Interviewer: The target is a DUF1805 domain-containing protein from unclassified Candidatus Bathyarchaeota.

Target sequence: MLEFCQQFLIILEVYGCNVFKNSLRKGYARGFFIINVTPLKIDDKVAVGLRVDLPDSPPLLLIIGQTGFVMCGFLNIEAAEKVNATAAMVSGVKTFDNVLEADVRAVTSKAQMKGKDAVKLLL

Starting binder: SPEELFQEMVEYLRELGELEESDGPPKEDPDVIFIEINIDYDPDDDTSERAARDFIKSFIQFTLKEDPDAKIKFRLRLIDKNGKVIAASN

Structure prediction before any mutation:
């Protein structure tokens, strides 16, 4: 679906293509670069959970909707604001369920809400 | 169904020539990029299958386009809710 592809491109712009490529190279030296894809149903709508295992850092967690995403991990806030990304962030969580139950902060508006409420707005 | 999604993605990668067919652990080969895609399986939830399919195809297409000179091989696994591998492309 084109919307999820567009959100992935925005995530790479915010996260930085060079950081992503360097993480791929680190994965190559140690075997397979591993991504985990989890379809998430929230009420009657669908989001995509993405967990990327990185060799020398905590995993990247994303919940991707059709219009934006919620991210746990390194986020270049300045880049996200420059491209006016519809995004929210959280830190210190390790599972998709933790993201949904945590307080997250919208990048542009600075609004705080539960992750599940943020994801519902993005679907 | 999740099994149909898995087989569809395996055939997609095979037709592209980008499926890693070898058994066993990843090989050290500095000229090849190895990517493993793990798909969480939920037998009771067919509605998210289309979104996962579309995302996985987009991820594969983006990865191949971003580094067109790289040799990239993919491996797929289907993971149950307990973390157990219940299907593997190899």
């Amino acid at each position: 679906m084109l919307e999820f592809c567009q959100q992935f491109l925005i995530i790479l712009e915010v996260y930085g293509c060079n950081v992503f490529k360097n993480s791929l190279r680190k994965g190559y030296a140690r075997g397979f670069f591993i991504i985990n894809v989890t379809p998430l149903k929230i009420d009657d709508k669908v989001a995509v959970g993405l967990r990327v295992d990185l060799p020398d850092s905590p995993p990247l967690l994303l919940i991707i909707g059709q219009t934006g995403f919620v991210m746990c991990g390194f986020l270049n806030i300045e880049a996200a604001e420059k491209v006016n990304a519809t995004a929210a962030m959280v830190s210190g969580v390790k599972t998709f369920d933790n993201v949904l139950e945590a307080d997250v902060r919208a990048v542009t508006s600075k609004a705080q809400m539960k992750g599940k409420d943020a994801v519902k707005l993005l679907l | 169904s999740p099994e149909e999604l898995f087989q569809e993605m395996v055939e997609y990668l095979r037709e592209l020539g980008e499926l890693e067919e070898s058994d066993g652990p990843p090989k050290e080969d500095p000229d090849v990029i190895f990517i493993e895609i793990n798909i969480d399986y939920d037998p009771d939830d067919d509605t998210s299958e289309r979104a996962a399919r579309d995302f996985i195809k987009s991820f594969i297409q983006f990865t191949l386009k971003e580094d067109p000179d790289a040799k990239i091989k993919f491996r797929l696994r289907l993971i149950d809710k307990n973390g157990k591998v219940i299907a593997a492309s190899n």

Designer: All structures and outcomes here are computed predictions, not measurements.

Interviewer: Binder Ala51, in helix 2, rests against target Phe4 and Val46. Is A51I predicted to be beneficial, detrimental or neutral?

Designer: Neutral. Isoleucine meets the same two residues, so its extra bulk apparently adds little. The starting design remains the incumbent.

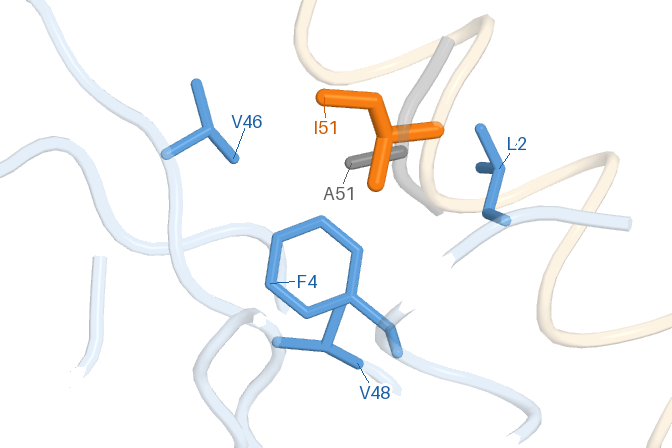
A51I with target Phe4, Val46 and Val48; in close-ups the old side chain is gray, the new one orange and target residues blue. Dashes in these pictures mark polar contacts in a single prediction; the text counts only contacts that most of the models share.

Interviewer: Characterise P26E+I33F+F55E+F59I. Pro26 touches target Gly31 and Phe32, while Ile33 has no steady partner. Phe55 and Phe59 share target Phe8, with Phe55 also reaching Val37, Val48, Leu50 and Ile64, and Phe59 reaching Ile35.

Designer: Unfavourable: predicted binding suffers. Phe33 finds target Leu24 and Phe33, and Ile59 adds Leu50, but Glu26 loses contact and Glu55 keeps only Phe8 and Val48. A charge in that hydrophobic patch is a plausible cause, though it isn't isolated.

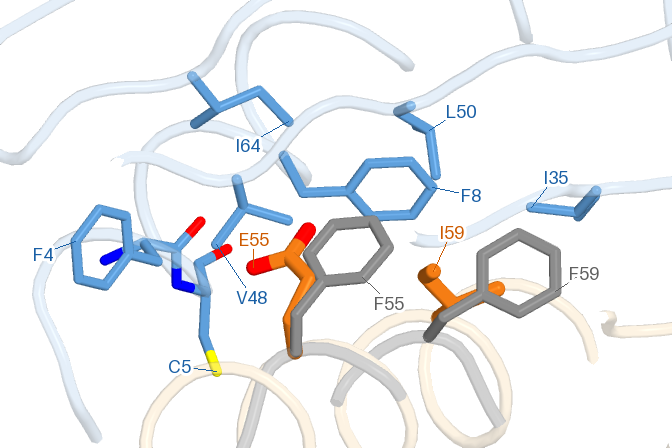
F55E and F59I with target residues including Phe8, Ile35, Val48 and Leu50.

Interviewer: Is E36V+S48I+A52R+F62V worth pursuing? Glu36 pairs with the target's strand and touches its Phe32. Ser48 and Ala52 meet target Pro39, Ser48 also Val46, and Phe62 covers Phe8, Leu9 and Leu12.

Designer: No, it is predicted to bind worse. All four positions keep their partners, so the contacts don't explain the loss.

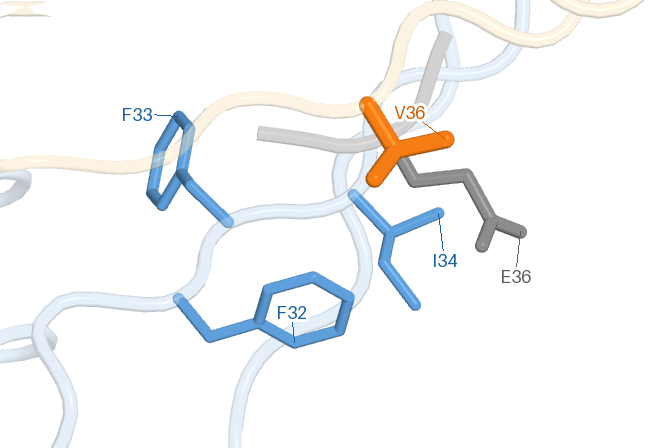
E36V with target Phe32, Phe33 and Ile34.

Interviewer: Say whether D40Q+S48A raises binding. Asp40, on strand 1, hydrogen-bonds to target Thr38 and the Val37 backbone; Ser48 touches target Pro39 and Val46.

Designer: It doesn't; predicted binding is flat. Gln40 preserves both bonds, suggesting the negative charge is dispensable, and Ala48 loses Val46 without evident cost.

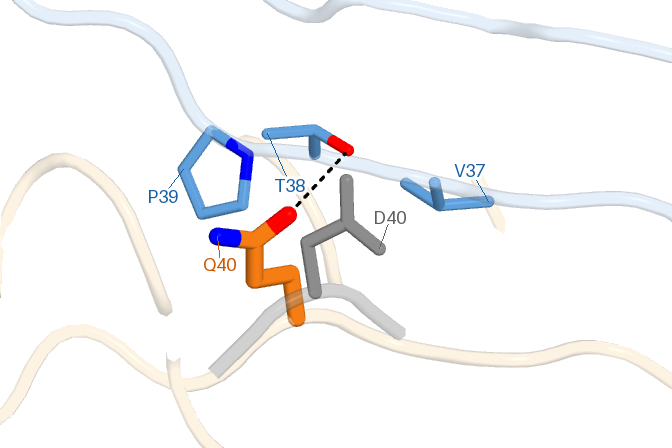
D40Q with target Val37, Thr38 and Pro39.

Interviewer: Loop residue Asp45 lies against target Lys41. Tell me whether D45E affects binding.

Designer: It doesn't appear to in the prediction. Glu45 has no steady partner, so the lysine contact probably contributes little.

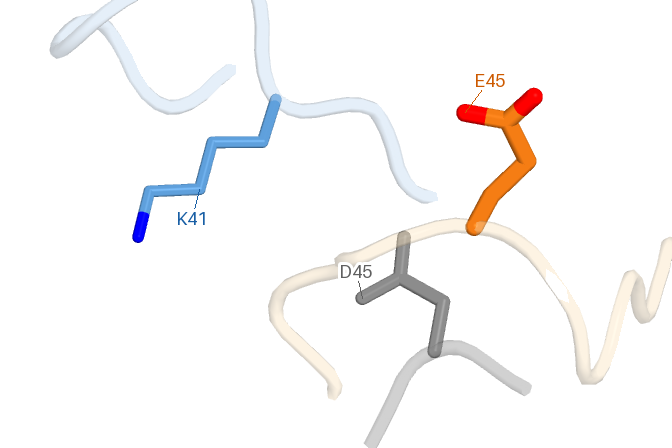
D45E with target Lys41.

Interviewer: Should A51V+D54E be considered a gain-of-binding variant? Ala51 contacts target Phe4 and Val46, and its helix neighbour Asp54 contacts target Met1.

Designer: No, modelled binding is neutral. Val51 switches to target Val48, and Glu54 lets go of Met1. Position 51 seems to tolerate several aliphatic sizes.

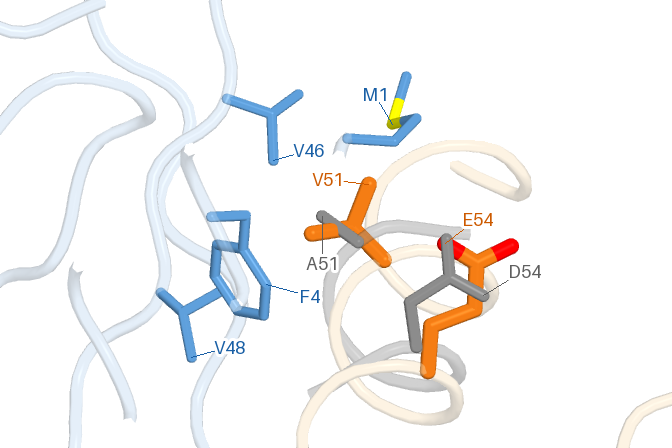
A51V and D54E with target Met1, Phe4, Val46 and Val48.

Interviewer: Choose a label for E36D. Glu36 leans on target Phe32 and makes backbone hydrogen bonds with Phe33 and Ile35.

Designer: Beneficial, as predicted, making this the incumbent. Asp36 keeps those contacts, while the pose shifts: binder Ile33 reaches target Phe33, and Ser48 leaves target Val46. The gain may come from this reseating, since the shorter side chain finds no new partner.

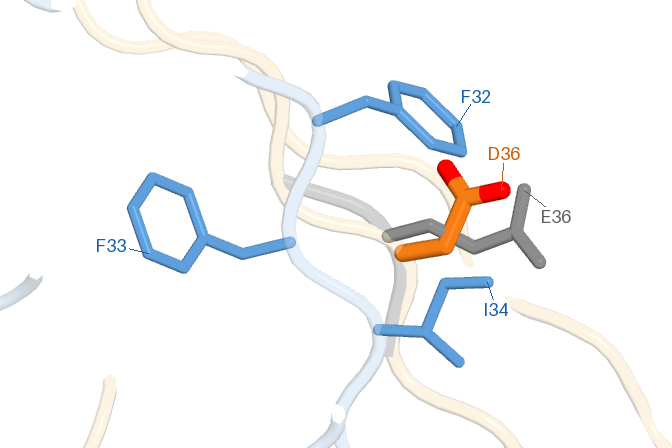
E36D with target Phe32, Phe33 and Ile34.

Interviewer: Characterise D31F, where the loop aspartate only grazes target Gly27.

Designer: Unfavourable: computed binding declines. Phe31 merely brushes target Tyr28 and Ala29, so the hydrophobic ring probably stays exposed.

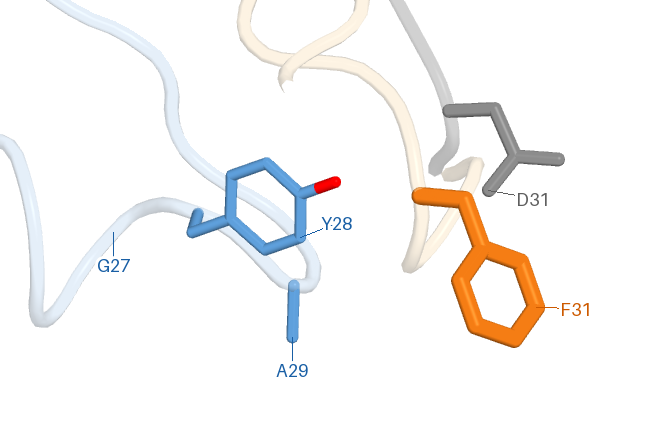
D31F with target Gly27, Tyr28 and Ala29.

Interviewer: Thr47, in helix 2, lightly touches target Lys41 and Val46. Is T47Q worth pursuing?

Designer: No, predicted binding is far worse, and the binder can't be placed reliably. Such faint contacts don't explain that. Threonine might help organise the beginning of the helix, but this is speculation.

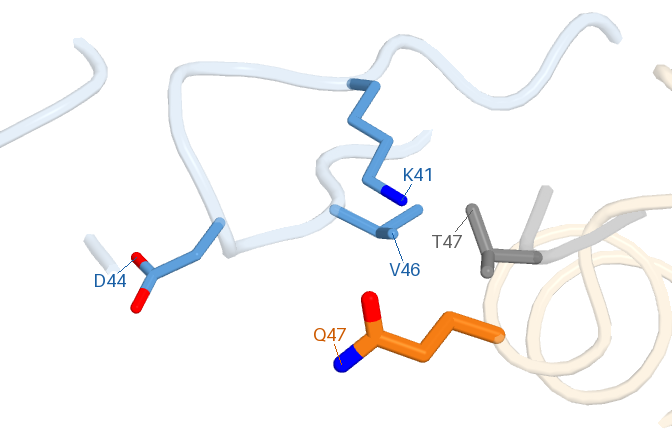
T47Q with target Lys41, Asp44 and Val46.

Interviewer: Say whether P30S+D36E+D40K+F62M raises binding. Pro30 skims the target's Gly27–Ala29 loop, Asp36 and Asp40 pair with its strand, touching Phe32 and Thr38 respectively, and Phe62 meets its Leu9 and Leu12.

Designer: It does in the model, and becomes the incumbent. The pose shifts, with Ser30 grazing target Arg30 and the restored Glu36 touching Ile34. Lys40 gives up the Thr38 hydrogen bond but lies along Thr38 and Pro39, while Met62 reaches Leu12 and Phe20. Flexible methionine may suit that hydrophobic surface, though no substitution can claim the credit alone. Asp36 is evidently not essential.

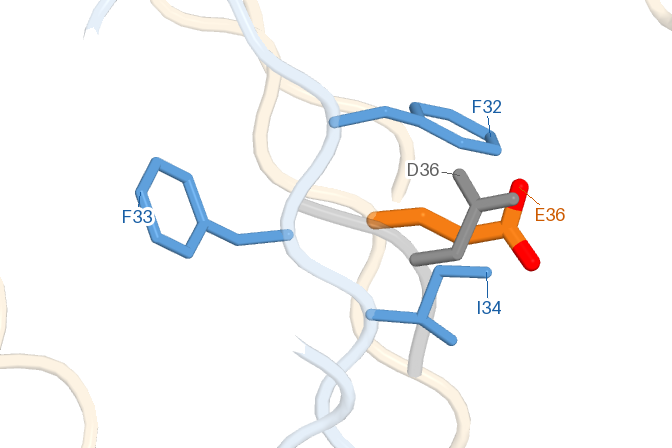
D36E with target Phe32, Phe33 and Ile34.

Interviewer: Tell me whether I33S+N38L affects binding. On strand 1, Ile33 contacts target Phe33, and Asn38 hydrogen-bonds to target Asn36 and the Ile35 and Val37 backbone.

Designer: It seems to: predicted binding weakens sharply, and the pose moves. Ser33 bonds to the target's Tyr28 backbone instead. Leu38 keeps the strand pairing and touches Ile34, but cannot hydrogen-bond through its side chain. Either the lost hydrophobic contact or the lost polar one could be responsible.

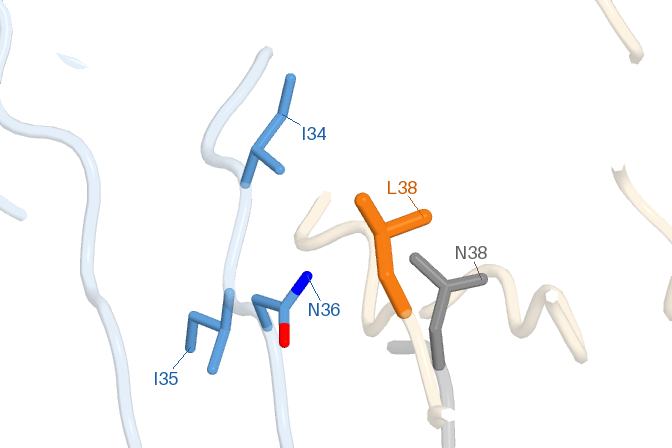
N38L with target Ile34, Ile35 and Asn36.

Interviewer: Is S48G+D54N a gain-of-binding variant? Ser48 lightly contacts target Val37, Thr38, Pro39 and Val48, and Asp54 brushes target Phe4, Gln6 and Leu9.

Designer: No, it is expected to lose binding. Both new residues make only faint contact, and binder Lys40, Ala52 and Phe55 each lose a partner. Glycine may loosen the helix, although Asn54 could also contribute.

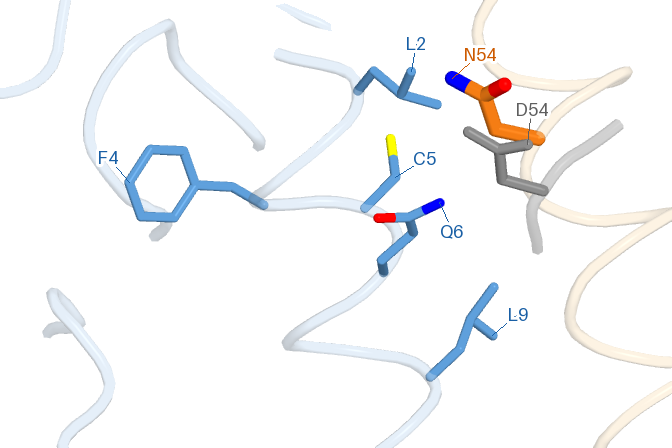
D54N with target residues including Phe4, Cys5, Gln6 and Leu9.

Interviewer: Choose a label for K40L+A52P. Lys40 lies along target Thr38 and Pro39, and Ala52 sits against target Val37.

Designer: Strongly detrimental in the prediction. The pose shifts, Leu40 loses Pro39, and Pro52 moves from Val37 to Pro39. Proline lacks the amide hydrogen a helix needs, so distortion is plausible, but the two effects aren't separated.

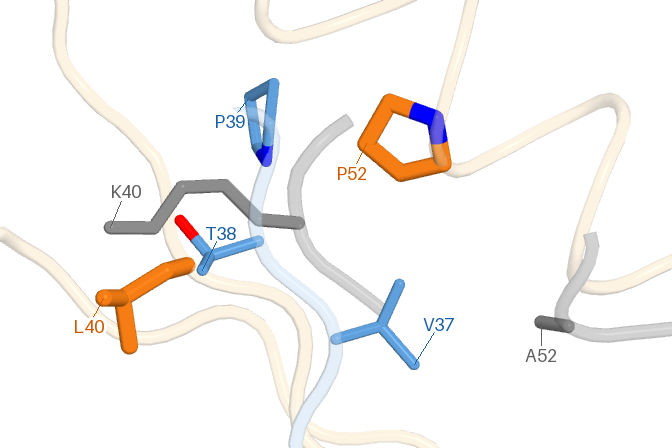
K40L and A52P with target Val37, Thr38 and Pro39.

Interviewer: Characterise F34M+S48V. Phe34 rests on target Phe32 and pairs with the Gly31 and Phe33 backbone; Ser48 still only skims the target around Val37–Pro39.

Designer: Favourable: predicted binding improves, giving a new incumbent. Met34 keeps the same contacts, while Val48 settles against target Val37, Thr38 and Pro39. Binder Met62 also gains target Leu24. Valine plausibly fills space that serine leaves, but it isn't tested alone, and isoleucine here was part of an earlier losing design.

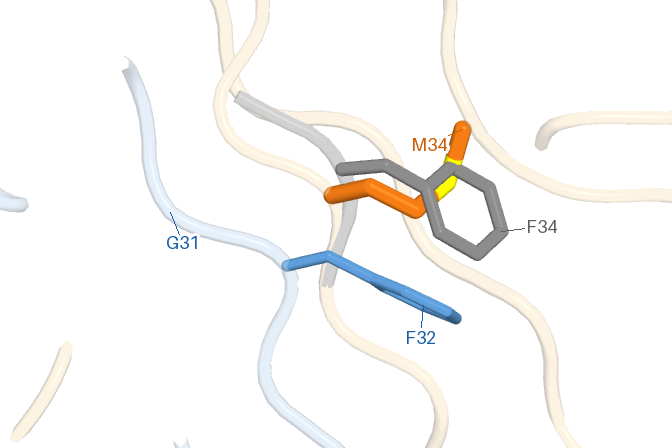
F34M with target Gly31 and Phe32.

Interviewer: Is D42F+E66Q worth pursuing? Loop residue Asp42 grazes target Pro39. Glu66, in helix 2, touches target Leu24 and forms a salt bridge with Arg25.

Designer: No, modelled binding is worse. Phe42 sits against Pro39, and as the pose shifts binder Lys65 pairs with target Glu13, but neutral Gln66 keeps only Leu24. The lost Arg25 bridge may outweigh those additions.

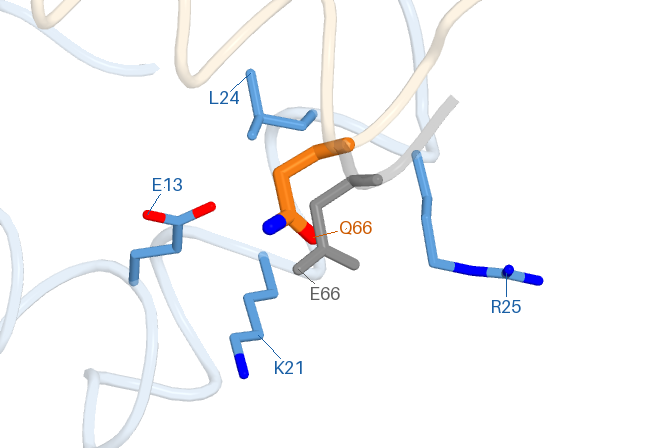
E66Q with target Glu13, Lys21, Leu24 and Arg25.

Interviewer: Say whether I35R+I39K raises binding. On strand 1, Ile35 meets the target's own Ile35, and Ile39 brushes target Val37.

Designer: It doesn't; it lowers predicted binding greatly. The binder takes a different pose, with neither new residue in steady contact. Two charges on the strand's hydrophobic face probably disrupt the interface, the binder's core, or both.

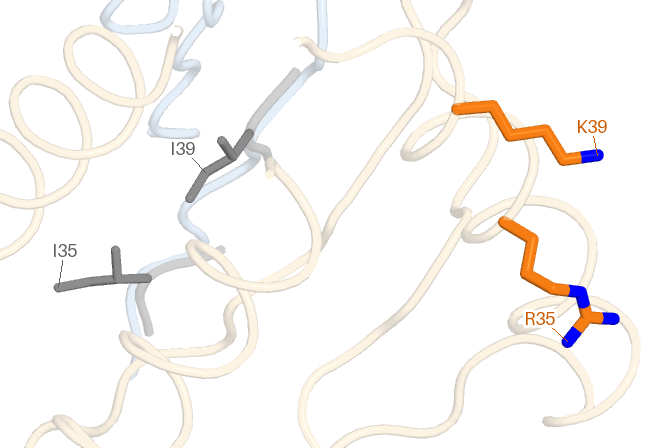
I35R and I39K, with the old binder laid onto the new pose and no target residue close enough to draw.

Interviewer: Which design comes out best overall?

Designer: The incumbent carrying P30S+F34M+D40K+S48V+F62M. It is predicted to bind far better than the start, with a confidently modelled interface.

Final binder: SPEELFQEMVEYLRELGELEESDGPPKEDSDVIMIEINIKYDPDDDTVERAARDFIKSFIQMTLKEDPDAKIKFRLRLIDKNGKVIAASN

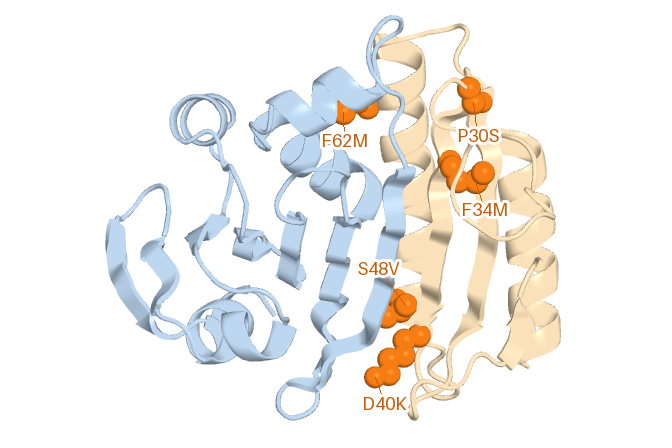
The final complex, with the target pale blue, the binder pale orange and side chains that differ from the start as orange spheres.

Interviewer: What does this target want from a binder?

Designer: The predictions favour a paired strand beside a largely hydrophobic helix face, though most evidence comes from combined substitutions. Binder positions 34, 36, 38 and 40 make backbone hydrogen bonds along target Gly31–Val37. Several side chains work at 34, 36 and 40, while the favoured strand keeps isoleucine at 33, 35 and 39, and Asn38 to bond with target Asn36.

On the helix, they favour compact Val48 and Ala52 against target Val37, Phe55 against Phe8, Ile35, Leu50 and Val52, and Phe59 and Met62 around Phe20. Acidic Glu66 complements target Arg25.

They disfavour designs with charges at binder 35, 39 or 55, glycine or proline in the helix, phenylalanine at loop position 31, or glutamine in place of Thr47.